# Mutating an antibody Fv against Cx9C motif-containing protein 4

The target is Cx9C motif-containing protein 4 from flowering plants. Every structure and binding outcome here comes from prediction, and none has been measured.

Target sequence: MAQASKEPCKKEACDIQACLSKNNFIPQKCLKVIELLDSCCAKCDYNSTHCASLSGLLKQKPKR

Starting design: VH: EVQLVQSGAEVKKPGSSVKVSCKASGYTFTNHGISWVRQAPGQGLEWMGEIDPEDGDTYYAQKFQGRVTITADESTSTAYMELSSLRSEDTAVYYCARLFGTFIPVPDYWGQGTLVTVSS VL: NFMLTQPHSVSESPGKTVTISCTRSSGDIELGYVQWYQQRPGSAPTTVIYRYDERLSGVPDRFSGSIDSSSNSASLTISGLKTEDEADYYCQSYDIDNGVLVFGGGTKLTVL

Backbone model:
């Protein structure tokens, strides 16, 4: 049997996927859930497979 | 435990440059940004800039744009801040701080500070 | 950019409670988090509160943070004051629109 993942931040990652799917994959409409995943990952020193896509999402940070 | 250890105090002449180091330990260096903050004698905290060590992206306060350069060396887990064209008003204690989070960066652990004195 | 305004000084007796305010001049205090730093004379700042109300590891629970959206402000509350709490306290927030850290001017806490 495959071992279920208990790595941190799974819910936060799923919430981002739900938000992106709902919003035509426009990350600017999902900034709050992106921040929540970032906060979760920072607490575990980004040591979760659920944090792997975060760098691409974080490049959507406002530059002004 | 997270530690940031900075290089020692420096005495500099006006017009010269200073490069302060900040060696990080106790966490994965590339996963957290490093911010630089200075404090002139008797004054408050003044943000200078920061770096994301993963990709080398830097952000500078407008006041220091053109005079400050922040770099990071992943192989030694060390960040650097170089301030050029020094003037007496640049006399201050210079701190590095680790950033919690990337999207909204938050200083959480601080180095011990490096006194830079600029005098003729 | 916005400013963070703190009282210049506050004082209170040992064992009592003090609150230090941090008012944001424009934009919303609910954006960008608020941190609180303690700095004893001759020492580096240390983080006591981050992300509005979370204590950094090792910080006593008599330190607490809060925000009040109606006054657009954050507060650091220190209960059971000890003479060792005498220090300068700085609030700090992040300007999301400009990508810069903003510090308050600092508050000198005297414990009499």
């Amino acid at each position: 049997m495959a071992q279920a993942s208990k790595e941190p931040c799974k819910k936060e990652a799923c919430d981002i996927q739900a938000c992106l799917s709902k919003n035509n994959f426009i990350p600017q409409k999902c900034l709050k859930v992106i921040e929540l995943l970032d906060s979760c990952c920072a607490k575990c020193d980004y040591n979760s497979t659920h944090c792997a896509s975060l760098s691409g999402l974080l490049k959507q940070k406002p530059k002004r | 435990e997270v530690q940031l250890v900075q290089s020692g105090a420096e005495v500099k002449k006006p017009g010269s440059s200073v490069k302060v180091s900040c060696k990080a330990s106790g966490y994965t260096f590339t996963n957290h940004g490093i911010s630089w903050v200075r404090q002139a004698p008797g004054q408050g905290l003044e943000w200078m800039g920061e770096i994301d060590p993963e990709d080398g992206d830097t952000y500078y306060a407008q006041k220091f744009q053109g005079r400050v350069t922040i770099t990071a060396d992943e192989s030694t887990s060390t960040a650097y801040m170089e301030l050029s064209s020094l003037r007496s008003e640049d006399t201050a204690v210079y701190y590095c701080a680790r950033l919690f989070g990337t999207f909204i960066p938050v200083p959480d652990y601080w180095g011990q500070g490096t006194l830079v004195t600029v005098s003729s | 950019n916005f400013m963070l305004t703190q009282p210049h000084s506050v004082s209170e007796s040992p064992g009592k409670t003090v609150t230090i305010s941090c008012t944001r001049s424009s934009g919303d205090i609910e954006l960008g988090y608020v941190q609180w730093y303690q700095q004893r004379p001759g020492s580096a700042p240390t983080t006591v509160i981050y992300r509005y109300d979370e204590r950094l590891s090792g910080v006593p629970d008599r330190f607490s943070g809060s925000i009040d959206s109606s006054s657009n402000s954050a507060s650091l509350t220190i209960s059971g004051l000890k003479t060792e709490d005498e220090a300068d306290y700085y609030c700090q927030s992040y300007d999301i629109d400009n990508g810069v850290l903003v510090f308050g001017g600092g508050t000198k806490l005297t414990v009499l």

Numbering is sequential along each chain, and binder residues are marked heavy or light.

In the starting design, the heavy CDR-H3 loop lies against a target helix, with heavy Phe103 and Ile104 near target Glu35 and heavy Phe100 on target Ala42 and Lys43. Heavy Thr28, Asn31 and His32 hydrogen-bond to Asp45 in the following target loop. Light Tyr33, Arg51 and Glu54 make polar contacts with target Glu35, Ser39 and Lys43, respectively. Each round mutates the parent sequence, the best design so far.

1. Light Asn98Asp changes a CDR-L3 residue that grazes target Arg64. The binder is predicted to bind as before, so the parent sequence stays. The aspartate remains peripheral, and new bonds to Arg64 from heavy Glu50 and light Tyr94 bring no evident benefit.

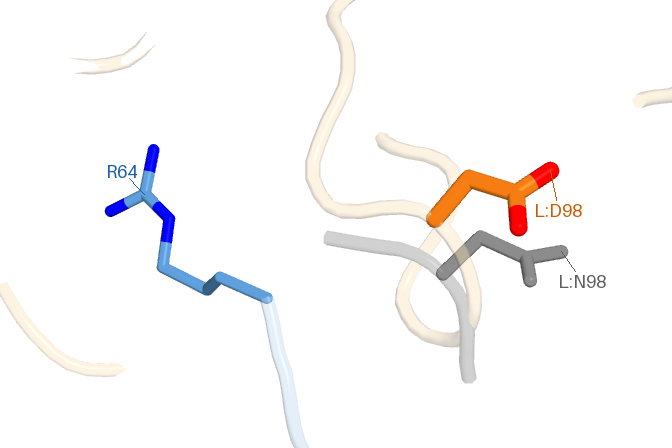
Light Asn98Asp beside target Arg64, with the old side chain gray, the new one orange and target residues blue. Only one of the repeated predictions is pictured each time, with dashes for its possible hydrogen bonds; the text goes by what most predictions agree on, which may be fewer bonds.

2. Heavy Asn31His + light Tyr33Trp + light Tyr94Gly replaces, respectively, contacts with target Asp45 and Tyr46, a hydrogen bond to Glu35 and a faint touch on Lys61. The predicted result is a large loss of binding. No reliable pose emerges, leaving the cause unresolved.

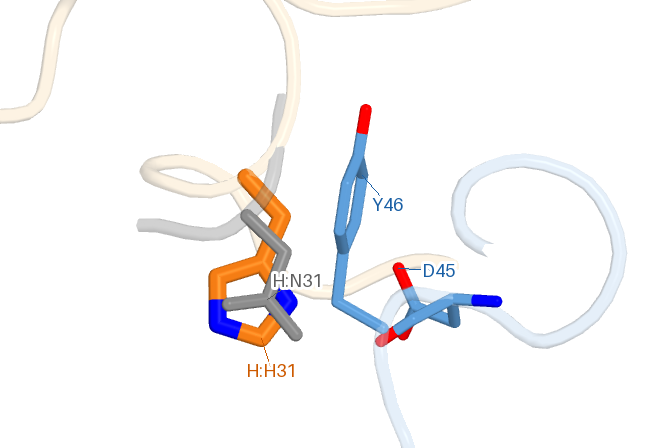
Heavy Asn31His with target Asp45 and Tyr46.

3. Heavy Phe103Trp + heavy Pro105Asn + light Tyr33Arg alters a ring lying on target Leu31, Glu35 and Asp38, a proline near Lys61 and a partner of Glu35. The modelled advantage goes heavily to the parent sequence. The variant cannot be placed with confidence; extra bulk or a loosened loop might contribute.

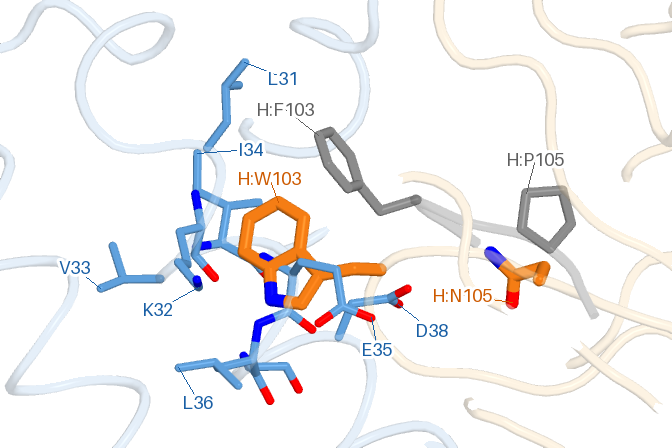
Heavy Phe103Trp + Pro105Asn overlaid on the parent pose, along target Leu31 to Asp38.

4. Heavy Asn31Met + Phe103His + Ile104Tyr changes residues touching target Asp45 and Tyr46 and the helix around Glu35. The binder is expected to bind far less readily. Its pose is uncertain, so disrupted hydrophobic packing is only a possibility.

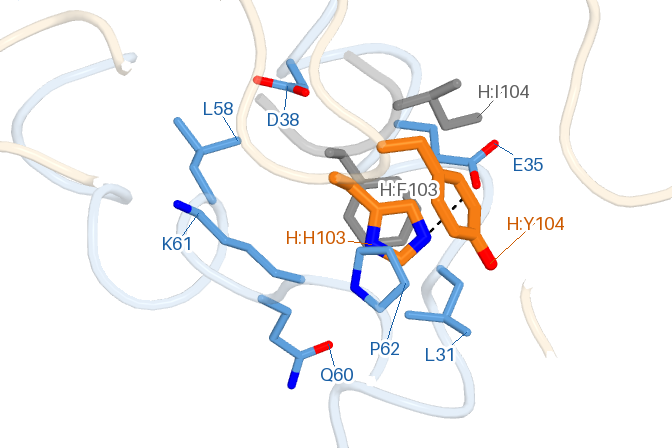
Heavy Phe103His + Ile104Tyr with target Leu31, Glu35, Asp38 and Leu58.

5. Heavy Tyr27Lys + Gly101His + Thr102Ala replaces two marginal residues and a threonine that hydrogen-bonds to target Asp38 and Tyr46 and rests on Leu58. Computed binding falls far below that of the parent sequence. There is no dependable pose to explain why.

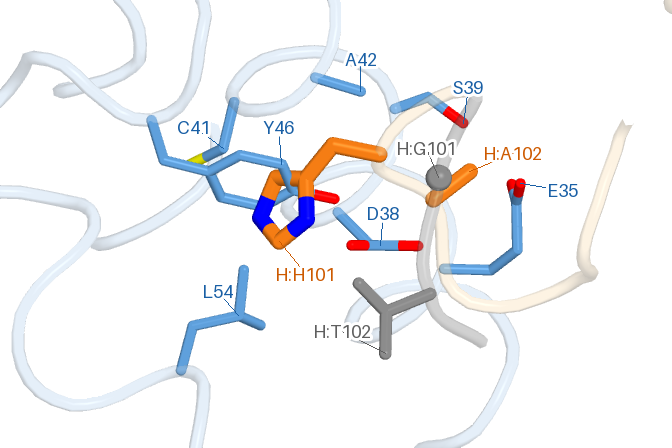
Heavy Thr102Ala + Gly101His overlaid on the parent pose, near target Asp38, Ala42 and Tyr46.

6. Heavy Tyr27His + Asn31His + Thr102Arg changes the tyrosine skimming target Asp45, the asparagine on Asp45 and Tyr46, and the threonine between Asp38, Tyr46 and Leu58. The predicted advantage goes to the variant, which becomes the parent sequence. Heavy Arg102 lies against target Tyr46 and Leu58, with backbone hydrogen bonds to Asp38, Tyr46 and Lys61. Heavy His31 adds packing against target Asp45, heavy Phe103 gains a backbone bond to target Lys61, and heavy His27 makes no lasting contact. Arginine's long aliphatic stem may suit this surface, although no mutation is tested alone.

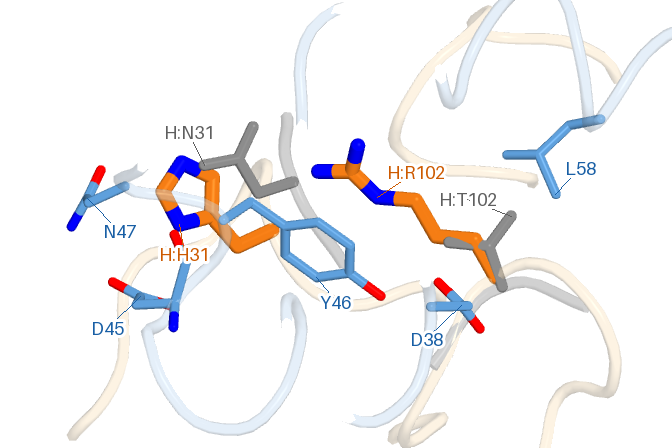
Heavy Thr102Arg + Asn31His with target Asp38, Asp45, Tyr46 and Leu58.

7. Heavy His32Phe replaces a CDR-H1 residue that now only brushes target Asp45. The binder is predicted to bind more readily, and the mutation is carried forward. The phenyl ring settles against target Ala42, Asp45 and Tyr46, while heavy His31 gives up its packing on Asp45. A nonpolar ring probably fills this junction of helix and loop better than imidazole does.

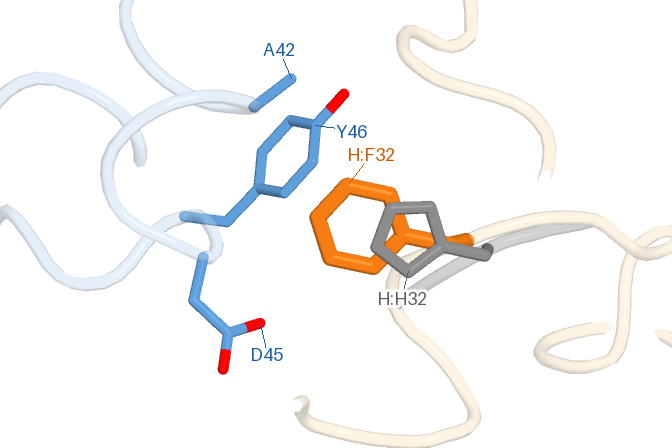
Heavy His32Phe with target Ala42, Asp45 and Tyr46.

8. Heavy Tyr59Trp + heavy Phe103Ile + light Arg51Glu changes an unengaged tyrosine, a ring spanning target Leu31 to Asp38 plus Leu58 and Lys61, and an arginine bonded to target Glu35 and Ser39. The computed result is parity, and the parent sequence stays. Heavy Trp59 reaches target Lys61 and Arg64, and heavy Ile103 still covers target Ile34, Asp38 and Leu58. Light Glu51 keeps the Ser39 bond but faces the like charge of Glu35, and light Glu54 loses its salt bridge. Gains and losses may cancel.

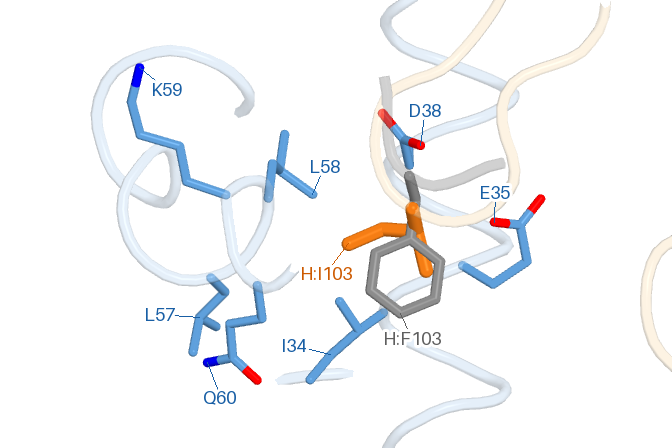
Heavy Phe103Ile with target Ile34, Glu35, Asp38 and Leu58.

9. Heavy Phe100Arg replaces the ring resting on target Ser39, Ala42 and Lys43. The prediction strongly favors the parent sequence. Arginine keeps only Ala42, and heavy Thr28 and Phe32 lose contacts too, despite new CDR-H2 salt bridges to target Lys59 and Lys61. A flexible cation beside Lys43 is probably a poor substitute for a flat ring.

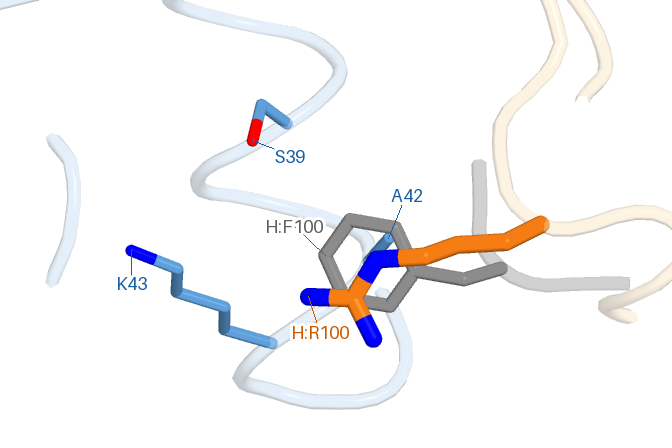
Heavy Phe100Arg with target Ser39, Ala42 and Lys43.

10. Heavy His31Ala + heavy Phe100Asn + light Arg51Ser shortens side chains that contact target Asp45 and Tyr46, the Ala42 patch, and Glu35 and Ser39. The binder is expected to bind far less readily. None of the new residues holds a contact, and the pose shifts, pairing heavy Asp55 and Asp57 with target Lys61. Removing several supports together probably unseats the Fv.

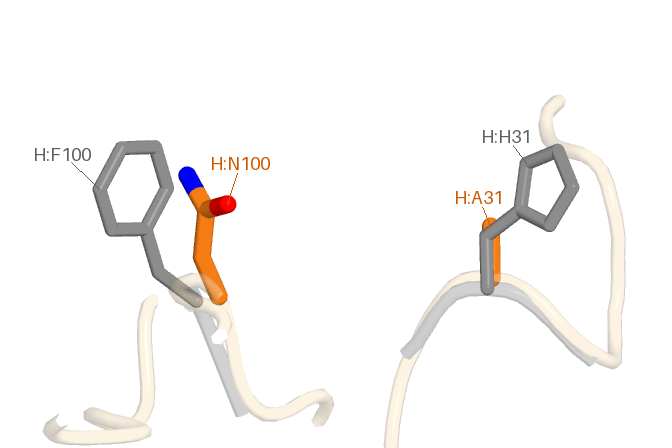
Heavy His31Ala + Phe100Asn, with the parent binder overlaid on the variant's pose.

11. Heavy His27Gln changes a residue at the fringe of target Asp45. Predicted binding is level with the parent sequence, which is retained. Glutamine is just as peripheral, suggesting that this side chain contributes little.

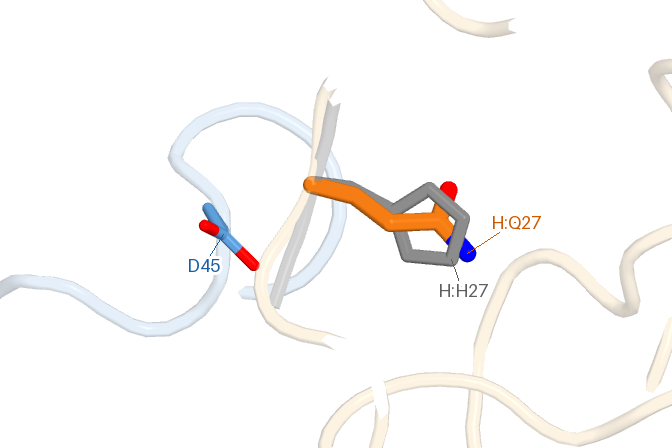
Heavy His27Gln with target Asp45.

12. Heavy Ile104Glu replaces a side chain pressed against target Glu35. The parent sequence has a large modelled advantage. The glutamate hardly reaches Glu35, and the bonds from heavy Phe103 to target Lys61 and from light Glu54 to target Lys43 disappear. Lost packing and repulsion between carboxylates are the likely causes.

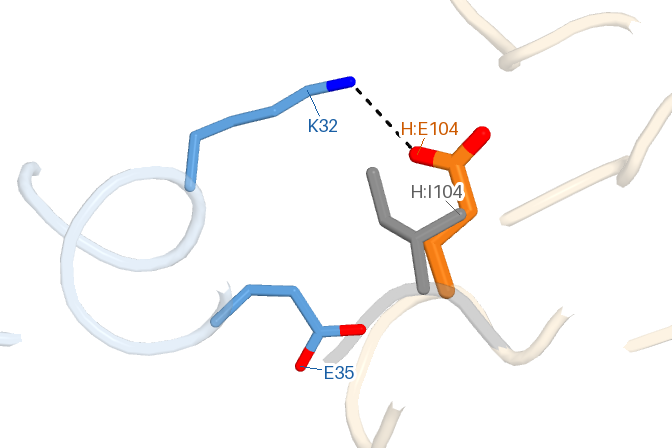
Heavy Ile104Glu near target Lys32 and Glu35, with the parent binder overlaid on the variant's pose.

13. Heavy Phe100Tyr + light Tyr33Lys + light Glu54Gln alters the ring on target Ala42, a hydrogen bond to Glu35 and the salt bridge to Lys43. The binder is predicted to bind less readily. Heavy Tyr100 preserves the packing and adds hydrogen bonds to the target backbone, and light Lys33 forms a salt bridge with Glu35, but light Gln54 disengages. The new bonds may not repay the lost bridge and the cost of burying polar groups.

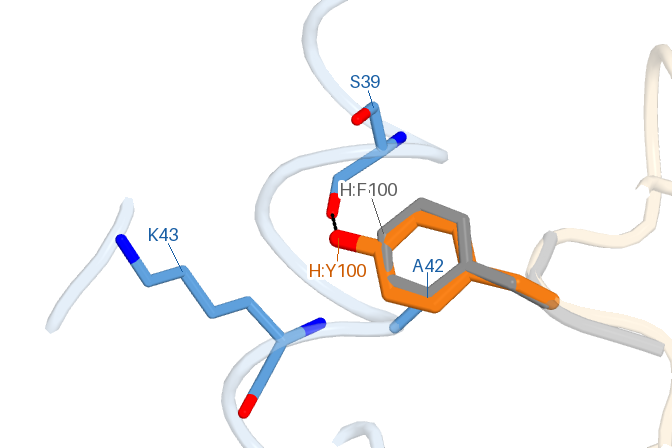
Heavy Phe100Tyr with target Ser39, Ala42 and Lys43.

14. Heavy Phe32Thr + heavy Ile104Val + light Asn98Gly trims the ring on target Ala42, Asp45 and Tyr46, the side chain on Glu35 and a residue near Arg64. The computed result is a loss relative to the parent sequence. Heavy Thr32 makes no stable contact, heavy Val104 only skims the helix, and light Gly98 remains marginal. The smaller side chains probably leave surface uncovered.

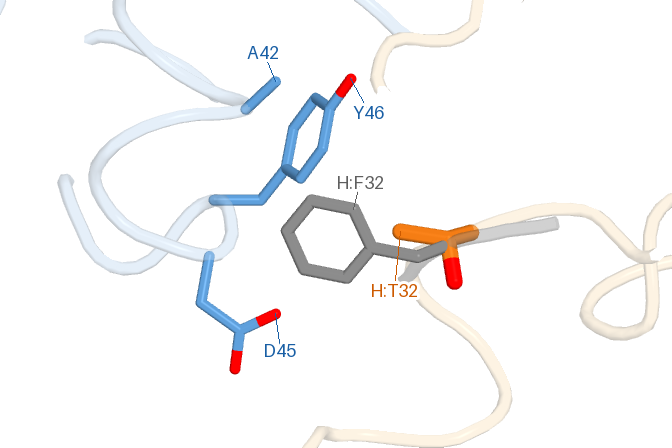
Heavy Phe32Thr with target Ala42, Asp45 and Tyr46.

15. Heavy His31Asn restores the starting residue where histidine bonds to target Asp45 and leans on Tyr46. The prediction is a tie, so histidine stays. Asparagine makes the same contacts. Together with round 11, this points toward heavy Arg102 as the source of the gain in round 6, without isolating it.

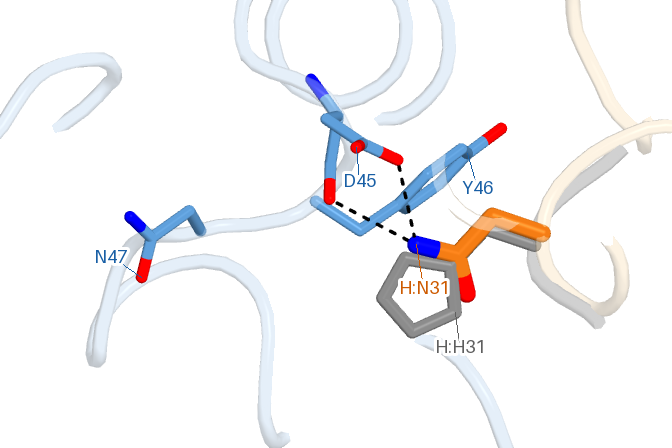
Heavy His31Asn with target Asp45, Tyr46 and Asn47.

16. Heavy Phe103Glu + light Arg51Lys + light Asp97Phe changes the ring on target Leu31, Ile34 and Leu58, the salt bridge to Glu35 and a faint contact with Arg64. The binder is expected to bind far less readily. Heavy Glu103 retains only target Asp38, light Lys51 keeps only target Ser39, and light Phe97 finds no partner. Heavy Arg102 also leaves target Leu58. An acid probably fits poorly on a hydrophobic patch bordered by acids, though the other mutations may contribute.

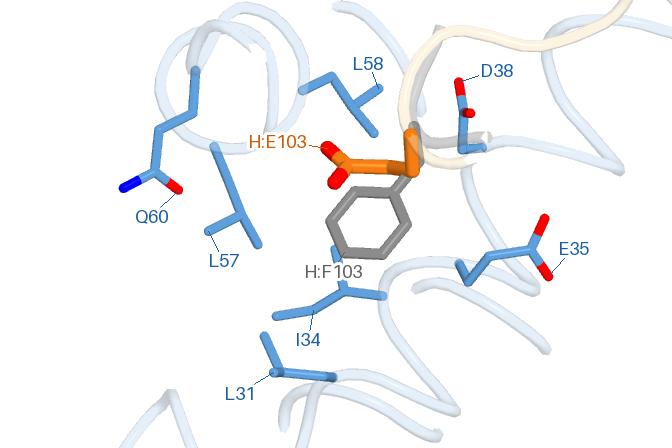
Heavy Phe103Glu with target Leu31, Ile34, Glu35, Asp38 and Leu58.

17. Heavy Phe100Gln + light Tyr94Glu + light Asp97Glu replaces the ring on target Ser39, Ala42 and Lys43 and residues grazing Lys61 and Arg64. Predicted binding shows a large loss. All three new residues lack stable contacts, and the Fv shifts, losing CDR-H1 bonds to target Asp45 as CDR-H2 aspartates meet target Lys61. As in rounds 9 and 10, the missing ring is a plausible cause.

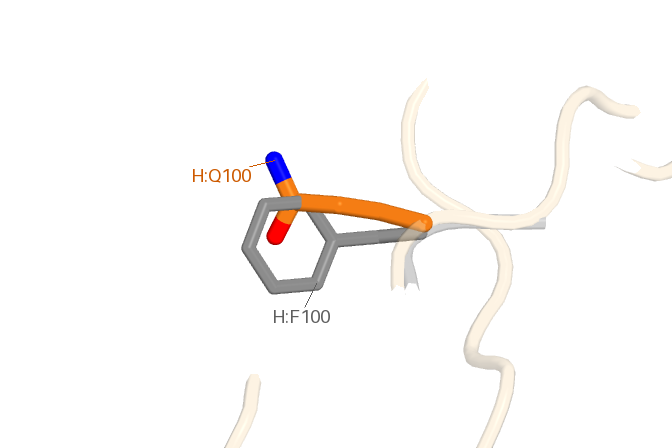
Heavy Phe100Gln, with the parent binder overlaid on the variant's pose.

The best design is the one from round 7, carrying heavy Tyr27His + Asn31His + His32Phe + Thr102Arg. It is predicted to bind far better than the starting design, with moderate confidence in its modelled interface.

Final design: VH: EVQLVQSGAEVKKPGSSVKVSCKASGHTFTHFGISWVRQAPGQGLEWMGEIDPEDGDTYYAQKFQGRVTITADESTSTAYMELSSLRSEDTAVYYCARLFGRFIPVPDYWGQGTLVTVSS VL: NFMLTQPHSVSESPGKTVTISCTRSSGDIELGYVQWYQQRPGSAPTTVIYRYDERLSGVPDRFSGSIDSSSNSASLTISGLKTEDEADYYCQSYDIDNGVLVFGGGTKLTVL

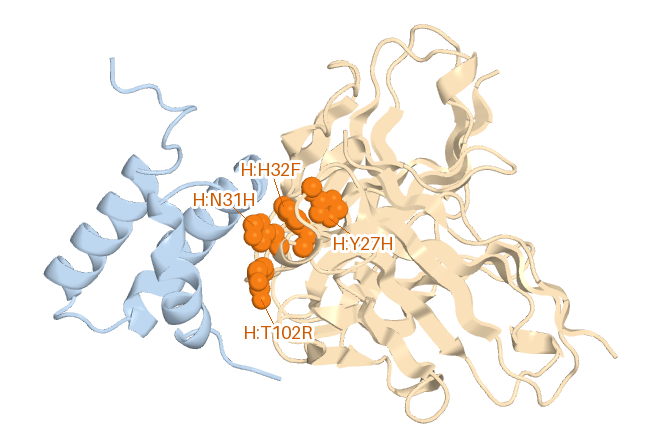
The final complex, with the target pale blue, the binder pale orange and side chains that differ from the start as orange spheres.

The predictions favor a binder that covers the target helix with nonpolar side chains and secures its edges with polar bonds. Phenylalanine suits heavy positions 32 and 100, around target Ala42. Heavy position 103 favors a hydrophobic residue against target Ile34 and Leu58, either phenylalanine or possibly isoleucine. Heavy Ile104 covers target Glu35, and heavy Arg102 appears well suited to target Tyr46 and Leu58.

At the edges, the favored designs hold target Asp45 with heavy Thr28 and either histidine or asparagine at heavy position 31, while light Tyr33, Arg51 and Glu54 engage target Glu35, Ser39 and Lys43. The predictions disfavor acids at heavy positions 103 and 104 and the loss of the rings at heavy positions 32 and 100. Extra salt bridges to target Lys59 or Lys61 do not appear to make up for lost central packing.